# Nanobody variants against a DUF3717 domain-containing protein

The target is a DUF3717 domain-containing protein from the Rhizobium/Agrobacterium group.

Target sequence: MRPFLETSFGPTELEIIEAVLNHWRNQHAVPKESPDADIAAAVMINLFREGYQTIPELRRAAAEHKALSELVP

Starting nanobody, numbered sequentially rather than by an antibody scheme: EVQLVESGGGLVQAGGSLRLSCAASGFTFDDYSMDWYRQAPGKQRVVVASIGIFGLVYYSNSVKGRFTISRDNAKNTVYLQMNSLKPEDTAVYYCAAKDVDNVGNRDEYWGQGTQVTVSS

In silico complex, binder last:
């Protein structure tokens, strides 16, 4: 069971994060409820906090992220 | 046919609790983020809580610590547990659904709403 993550972000920010995460997991055949999806969610929240706050920016940052590259064989 | 059907509203004294349910049908529930909105008399409809497909949750400051959103994908149902209710929580509460892949500020589907009235 994946724990619910409460954030200080508003609904728009959550939409961006979840849209990018869903695109990433579909691209890599990662199930929605999986340890890999949990790790990717945490990475994307951190990238958003670092300033990658549009869909194109966050997608680009996620594609270059070392930890996410290591999740996909 | 898409349906969102809210239930569980009613009249309750201040300090009391209610649990709202929203039963969904006609779409792939697991792929939609779910929101609870409320609209008080004379005010604009505002988001109260949201729950995404990956378990990310949001609460407005006015309800944080008192309300809990949850979802049960096996039952196609989203819930709002409302504790420590105040007269200021009096409103029509709406369930809404948004496809996570359709980025925007507008929810795609809406329920008819359920009245919550909190008396002092």
């Amino acid at each position: 069971m994946r724990p619910f993550l409460e954030t200080s972000f508003g609904p728009t920010e959550l939409e961006i994060i979840e849209a990018v995460l869903n695109h990433w997991r579909n691209q890599h055949a990662v199930p929605k409820e999986s340890p890999d999806a949990d790790i990717a969610a945490a990475v994307m929240i951190n990238l958003f906090r670092e300033g990658y706050q549009t869909i194109p920016e966050l997608r680009r940052a996620a594609a270059e992220h070392k930890a996410l590259s290591e999740l996909v064989p | 046919e898409v349906q969102l059907v809210e239930s569980g509203g009613g009249l309750v004294q201040a300090g009391g609790s209610l649990r709202l349910s929203c039963a969904a049908s006609g779409f792939t529930f697991d792929d939609y983020s779910m929101d609870w909105y409320r609209q008080a008399p004379g005010k604009q409809r505002v988001v109260v809580a949201s729950i995404g497909i990956f378990g990310l949750v949001y609460y407005s400051n006015s309800v944080k610590g008192r309300f809990t959103i949850s979802r049960d994908n096996a039952k196609n149902t989203v819930y709002l547990q409302m504790n420590s209710l105040k007269p200021e929580d009096t409103a029509v509460y709406y369930c809404a659904a948004k496809d996570v892949d359709n980025v925007g500020n507008r929810d795609e589907y809406w329920g008819q709403g359920t009245q919550v009235t909190v008396s002092s």

Every structure and binding effect described here is computed, not measured.

## Gly55 to Arg and Lys98 to Arg

This mutant is built from the starting design and is predicted to be the stronger binder. In CDR2, Gly55 makes a backbone hydrogen bond with target Leu5, whereas Arg55 forms a salt bridge with target Glu33. In CDR3, Arg98 keeps the lysine's salt bridge with target Glu15. Binder Val103 and Gly104 also gain contacts with that glutamate, and the Leu56 backbone bonds to target Glu18. The added charge pair may help, but neither change is tested alone. Both are carried forward as the baseline.

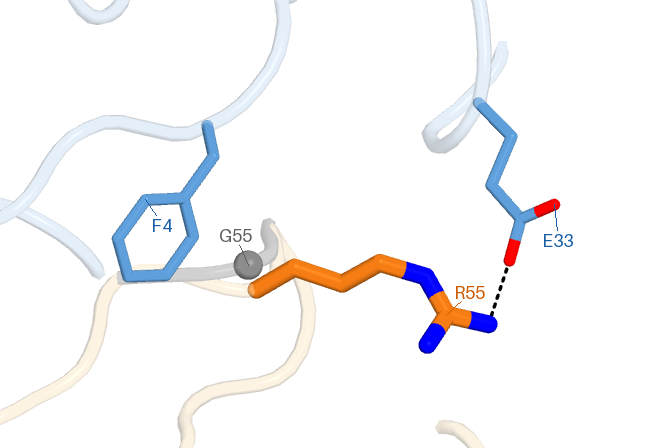
Gly55 to Arg near target Phe4 and Glu33, with the old residue in gray, the new in orange and the target's residues in blue. Dashes in these pictures mark polar contacts in a single prediction; only those that persist from model to model count as bonds in the text.

## Arg98 to Lys and Val100 to Pro

As modelled, these CDR3 changes are a loss for binding. Lys98 only grazes target Glu15, where arginine forms a salt bridge. Pro100 rests against target Glu18 as valine does, but the backbone bond from binder Leu56 to that glutamate disappears. Either the shorter cation or proline's backbone constraint could be responsible, and neither is kept.

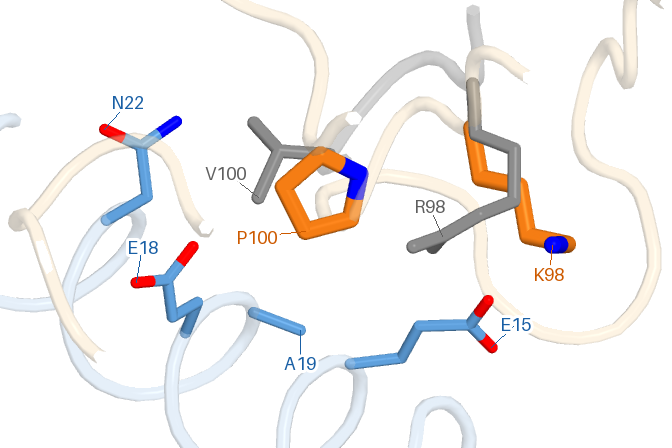
Arg98 to Lys and Val100 to Pro, with target Glu15, Glu18, Ala19 and Asn22.

## Leu56 to Val

The computed result for Leu56 to Val is impaired binding. This CDR2 leucine lies against target Leu5, Leu14, Glu18 and Ile45. Valine retains the hydrophobic partners but loses both the packing and the backbone bond with Glu18. Binder Arg98 also loses its salt bridge, and new bonds from binder Ser33 and Arg55 do not compensate. Valine is probably too short for this site, so leucine stays.

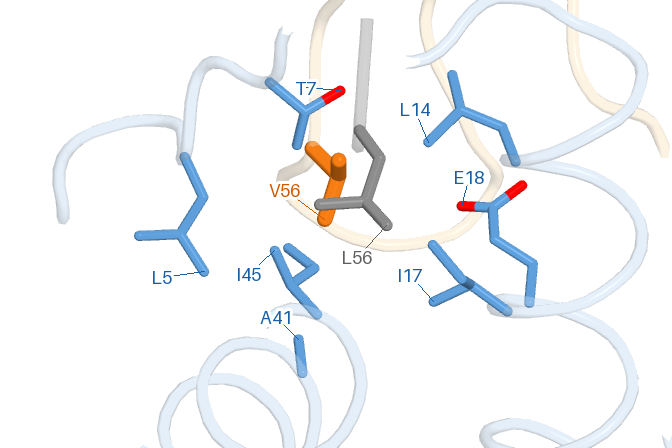
Leu56 to Val among target Leu5, Leu14, Glu18 and Ile45.

## Val103 to His

According to the prediction, Val103 to His makes the binder worse at holding the target. The CDR3 valine touches target Glu15 and Ile55, while histidine touches only Ile55. Binder Leu56 also loses its bond to target Glu18 and its contact with target Ile45, suggesting that the larger, more polar ring shifts how the binder sits. The baseline keeps valine.

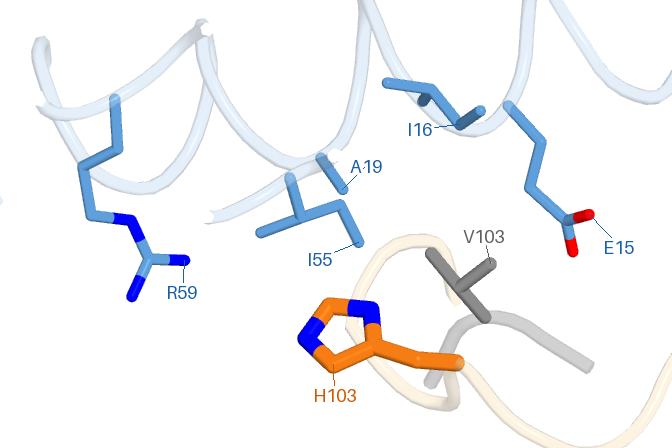
Val103 to His beside target Glu15 and Ile55.

## Asp30 to Trp and Val100 to Arg

Built from the baseline, this mutant is predicted to be a far weaker binder. In the baseline, the backbone of CDR1 Asp30 bonds to target Lys32, and Val100 leans on target Glu18. The mutant cannot be placed reliably on the target, so contacts cannot explain the loss or assign it to either bulky replacement. Both are dropped.

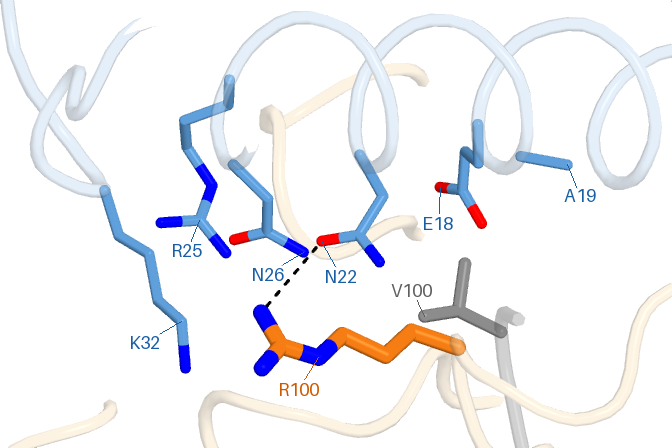
Val100 to Arg, with target Glu18, Ala19, Asn22 and Arg25.

## Val100 to Leu

In the calculation, Val100 to Leu amounts to a loss for binding. Leucine keeps valine's contact with target Glu18 and extends to Ala19 and Asn22 on the same helix. However, target Asn22 loses its hydrogen bond with binder Asp101 and its contact with binder Ile53. The extra bulk appears to displace useful neighbours, and valine is retained.

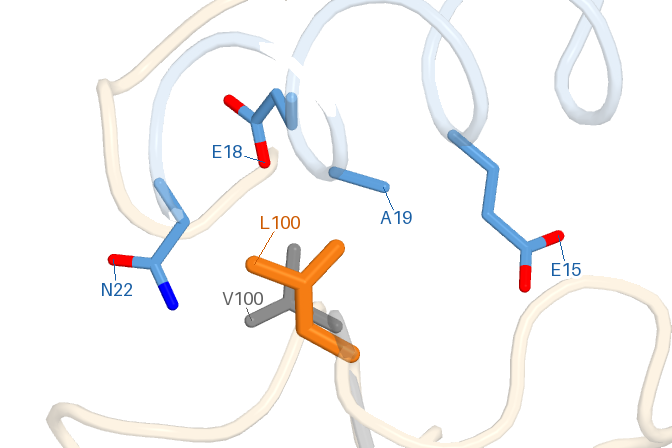
Val100 to Leu near target Glu18, Ala19 and Asn22.

## Asp30 to Glu and Phe54 to Tyr

Modelling of this pair indicates impaired binding. Glu30 preserves the backbone bond to target Lys32. In CDR2, Tyr54 keeps phenylalanine's contacts with target Glu18, Leu21, Asn22, Arg25 and Lys32, adding hydrogen bonds to Asn22 and Arg25.

Around it, binder Arg55 switches from target Glu33 to Asp38, binder Ile53 leaves target Asn22, and binder Leu56 loses its bond to target Glu18. These rearrangements may outweigh the new bonds, although neither change is isolated. The baseline stands.

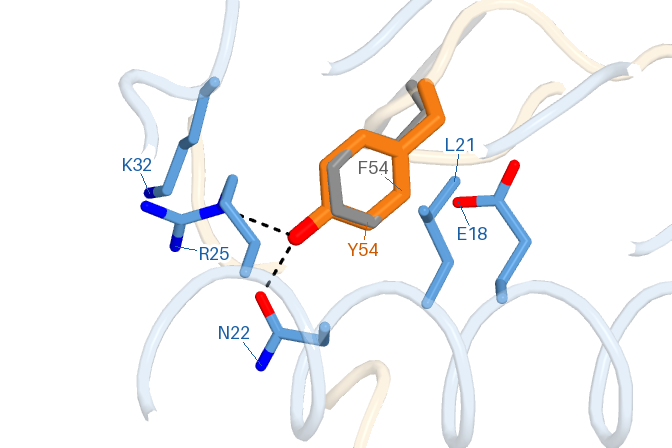
Phe54 to Tyr among target Glu18, Leu21, Asn22, Arg25 and Lys32.

## Arg55 to Tyr and Leu56 to Tyr

The two tyrosines are predicted to make the binder much worse at holding the target. No dependable bound structure emerges. Tyrosine cannot reproduce the salt bridge from Arg55 to target Glu33, and it may be too broad for the Leu56 site near target Leu14 and Ile45. Both explanations are inferences from the baseline, which is unchanged.

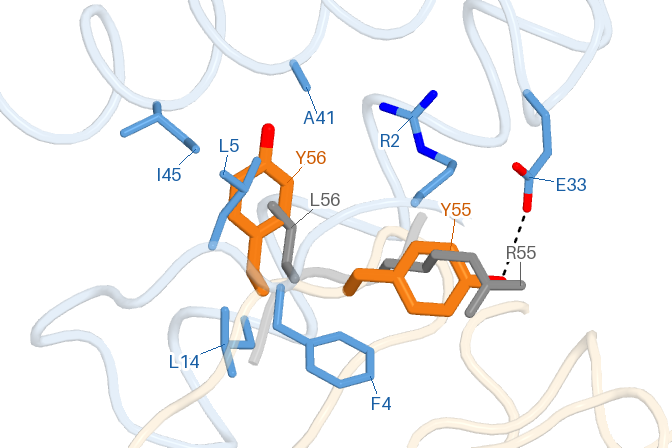
Arg55 to Tyr and Leu56 to Tyr, with target Leu5, Leu14, Glu33 and Ile45.

## Phe54 to Tyr and Gly104 to Lys

This mutant derives from the baseline and is expected to bind far more weakly. Baseline Phe54 lies along the target helix, and the backbone of CDR3 Gly104 bonds to target Glu15, but the mutant's placement is too uncertain for comparison. Because Tyr54 still gives a defined complex when paired with Glu30, Lys104 is the likelier cause, perhaps through crowding or lost flexibility. Neither change is kept.

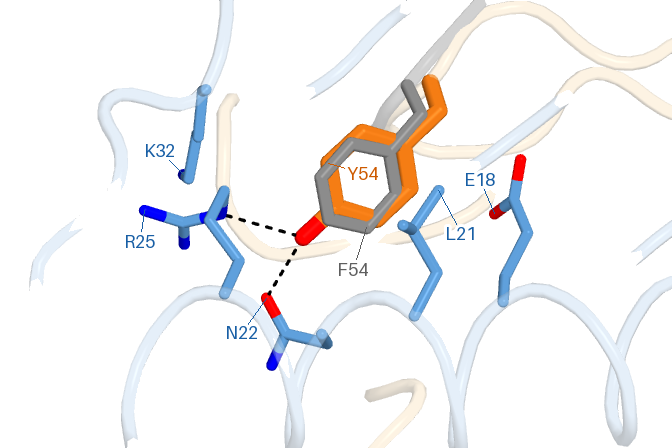
Phe54 to Tyr beside target Glu18, Leu21, Asn22, Arg25 and Lys32.

## Arg98 to Lys and Asp107 to Pro

As modelled, these changes are a gain for binding. Lys98 maintains the salt bridge with target Glu15 and also lies closely against it. Position 107 in CDR3 has no persistent target contact as either residue. Elsewhere, binder Asn73 gains a hydrogen bond to target Glu33, while binder Leu56 and Tyr58 lose contact with target Leu5 and Phe9, respectively.

Proline may steady the loop in a suitable shape, but the contacts do not establish this or separate the two changes. Both enter the baseline.

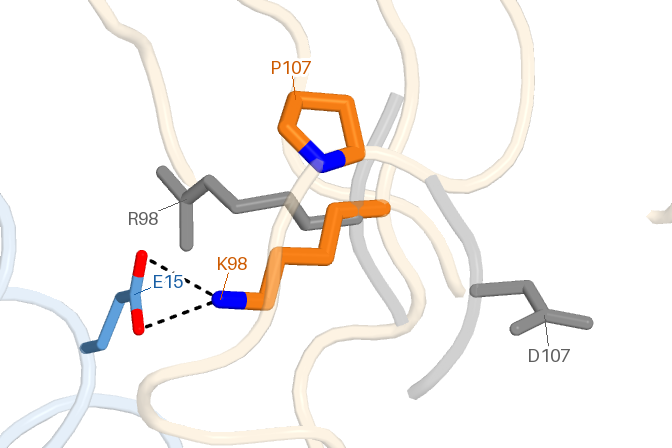
Arg98 to Lys and Asp107 to Pro, with target Glu15.

## Leu56 to Met

The computed result for Leu56 to Met is essentially unaltered binding. Methionine reproduces leucine's contacts with target Leu14, Ile17, Glu18 and Ile45, including the backbone bond, and also reaches target Leu5. Binder Lys98 loses its close packing with target Glu15. A flexible hydrophobic chain with enough reach seems to serve about as well as leucine, which remains in the baseline.

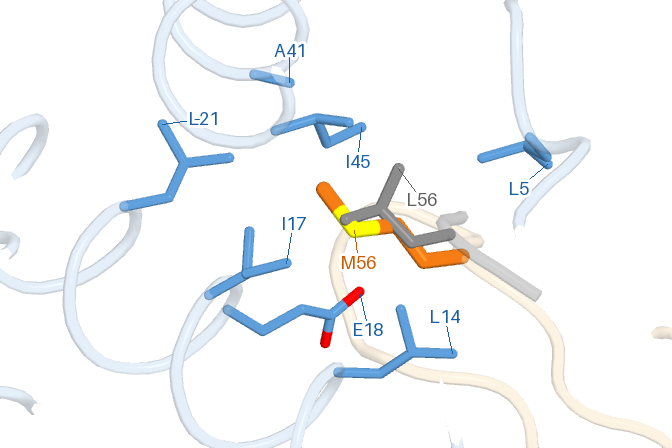
Leu56 to Met among target Leu5, Leu14, Ile17, Glu18 and Ile45.

## Tyr58 to His

According to the prediction, Tyr58 to His makes the binder far better at holding the target. The CDR2 tyrosine rests on Gly10 and Pro11 of the target. Histidine keeps the proline contact and forms a hydrogen bond to the backbone of target Phe9.

Its neighbours engage the same loop: binder Val57 pairs backbone to backbone with target Phe9, and the backbone of binder Tyr59 bonds to target Ser8. Binder Leu56 gains target Phe9 while giving up Ile45. The smaller ring plausibly lets the two main chains approach closely enough to bond. His58 joins the baseline.

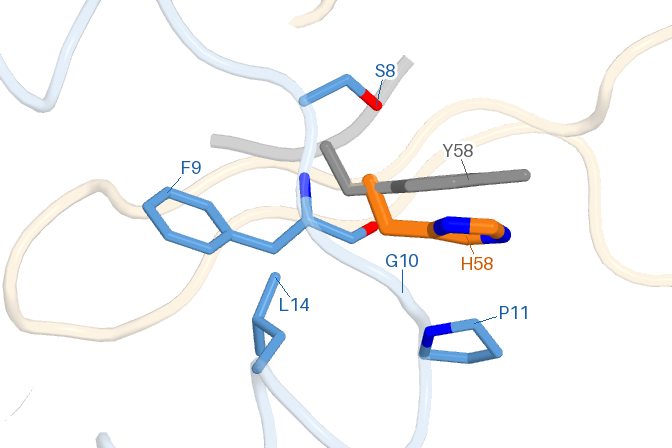
Tyr58 to His beside target Ser8, Phe9, Gly10 and Pro11.

## Arg55 to Gly and Val57 to Thr

Made from the new baseline, this mutant is predicted to be much the weaker binder. Gly55 gives up the salt bridge with target Glu33 and only brushes target Glu18. Thr57 loses the backbone pairing with target Phe9 and scarcely reaches target Leu14. Binder Leu56 leaves target Phe4 and Phe9, and His58 loses its hydrogen bond while picking up target Thr12 and Leu14. CDR2 appears to slip off the target loop, through either change or both, and the mutant is set aside.

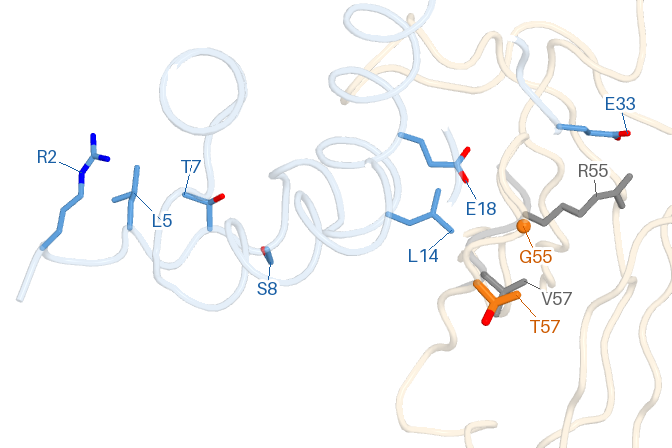
Arg55 to Gly and Val57 to Thr, with target Arg2, Leu14, Glu18 and Glu33.

## Val100 to His

In the calculation, Val100 to His is a loss for binding. Valine touches target Glu18 and Asn22 in this baseline. Histidine hydrogen-bonds to Asn22 but leaves Glu18, and binder Ile53 loses contact with target Lys32. As with leucine here, the bond from binder Asp101 to target Asn22 disappears, suggesting that larger residues compete with Asp101. Valine stays.

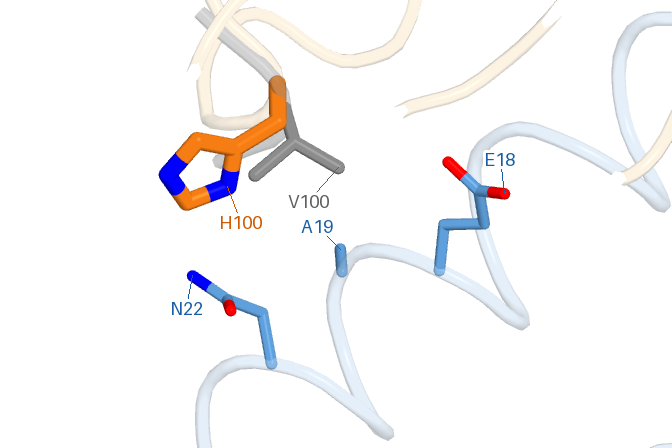
Val100 to His near target Glu18, Ala19 and Asn22.

## His58 to Tyr and Val100 to Gly

Modelling of this pair indicates severely impaired binding. Tyr58 returns to target Gly10 and Pro11, and target Phe9 loses its interactions with binder positions 56 to 58. Gly100, lacking a side chain, gives up target Glu18 and Asn22 for a marginal contact with Ala19. The earlier single change at position 58 suggests that this reversal explains much of the loss, while glycine's share is unknown. Neither is carried forward.

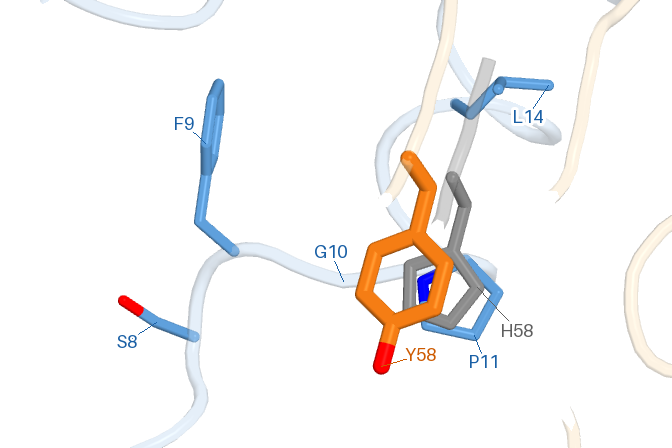
His58 to Tyr beside target Ser8, Phe9, Gly10 and Pro11.

## Ser50 to Phe and Val100 to Tyr

These aromatic replacements are predicted to make the binder worse at holding the target. In CDR2, Ser50 hardly meets target Leu14, whereas Phe50 covers target Pro11, Leu14 and Glu15. Tyr100 keeps target Asn22 but exchanges Glu18 for Ala19. Meanwhile, binder Asp31 loses its salt bridge with target Lys32, and binder Leu56 separates from target Phe4 and Phe9. The rings may prop apart other parts of the interface, and the baseline is retained.

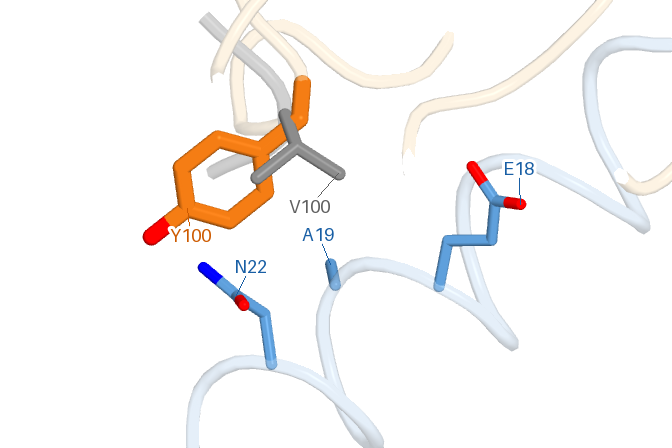
Val100 to Tyr near target Glu18, Ala19 and Asn22.

## Ser50 to Val and Phe54 to Arg

This mutant is built from the baseline and is computed to be a far weaker binder. It has no reliable bound arrangement. Baseline Ser50 makes little contact, whereas Phe54 is surrounded by target residues including Leu21, Arg25 and Lys32. Arginine would remove that aromatic packing and put a positive charge beside two others. This is a plausible cause, although Val50 may contribute, and both changes are dropped.

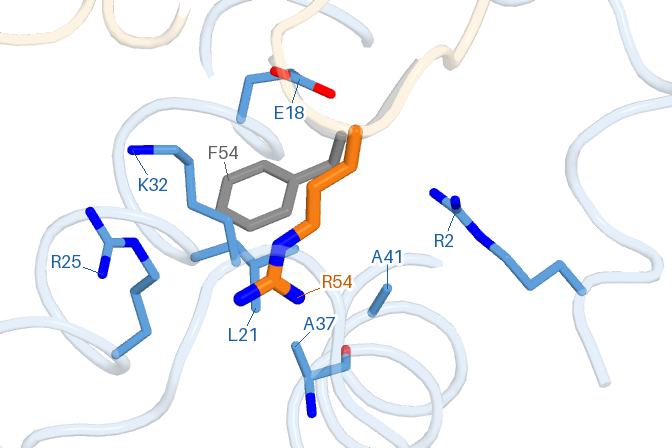
Phe54 to Arg laid onto the baseline's pose, with target Glu18, Leu21, Arg25 and Lys32.

## Asp101 to Met

As modelled, Asp101 to Met is a large loss for binding. The CDR3 aspartate hydrogen-bonds to target Asn22, while methionine merely rests against target Ala19 and Asn22. The effect extends to CDR2, where Leu56 loses target Phe4 and Phe9 and Val57 loses its backbone pairing. The polar bond may therefore help orient the whole binder. Aspartate is kept.

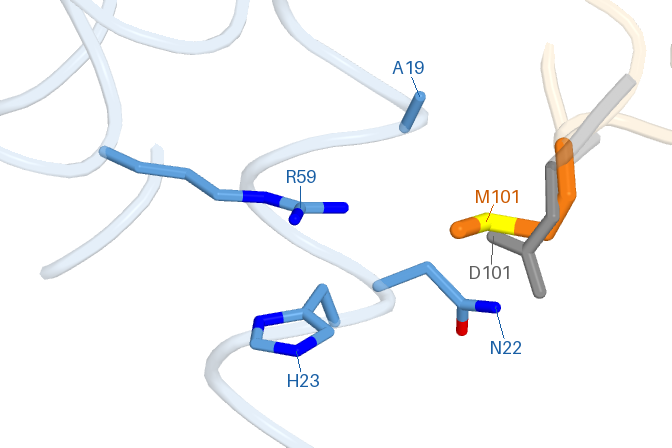
Asp101 to Met near target Ala19, Asn22, His23 and Arg59.

## The final design and what the target favors

The best design of the series carries Gly55 to Arg, Tyr58 to His and Asp107 to Pro, with position 98 back at its starting lysine. It is predicted to bind far better than the starting design, and its interface is modelled with confidence.

Final sequence: EVQLVESGGGLVQAGGSLRLSCAASGFTFDDYSMDWYRQAPGKQRVVVASIGIFRLVHYSNSVKGRFTISRDNAKNTVYLQMNSLKPEDTAVYYCAAKDVDNVGNRPEYWGQGTQVTVSS

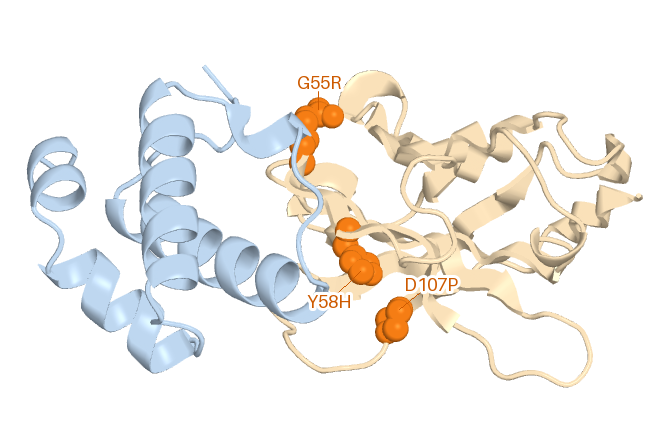
The whole final complex, with the target in pale blue, the binder in pale orange and side chains that differ from the start as orange spheres.

The predictions favor a CDR2 that bridges the target's N-terminal loop and the following helix. His58, the clearest single gain, joins the backbones of binder Val57 and Tyr59 in bonding to target Ser8 and Phe9. Position 56 suits a hydrophobic chain with the reach of leucine or methionine, and Phe54 supplies an aromatic face against the helix.

Around this core, the favored design pairs binder Asp31 with target Lys32, Arg55 with target Glu33, and Lys98 with target Glu15. Its CDR3 has compact valines at 100 and 103, a hydrogen-bonding aspartate at 101, glycine at 104 and proline at 107. Support for Phe54, Arg55, Lys98, Gly104 and Pro107 comes only from paired changes, and Asp31 is never varied.

The predictions disfavor shortening Leu56, enlarging Val100, placing histidine at 103 or making Asp101 hydrophobic. Added bulk or an extra local bond tends to lower predicted binding when it costs the Asp101 bond to target Asn22 or loosens CDR2's hold on target Phe9.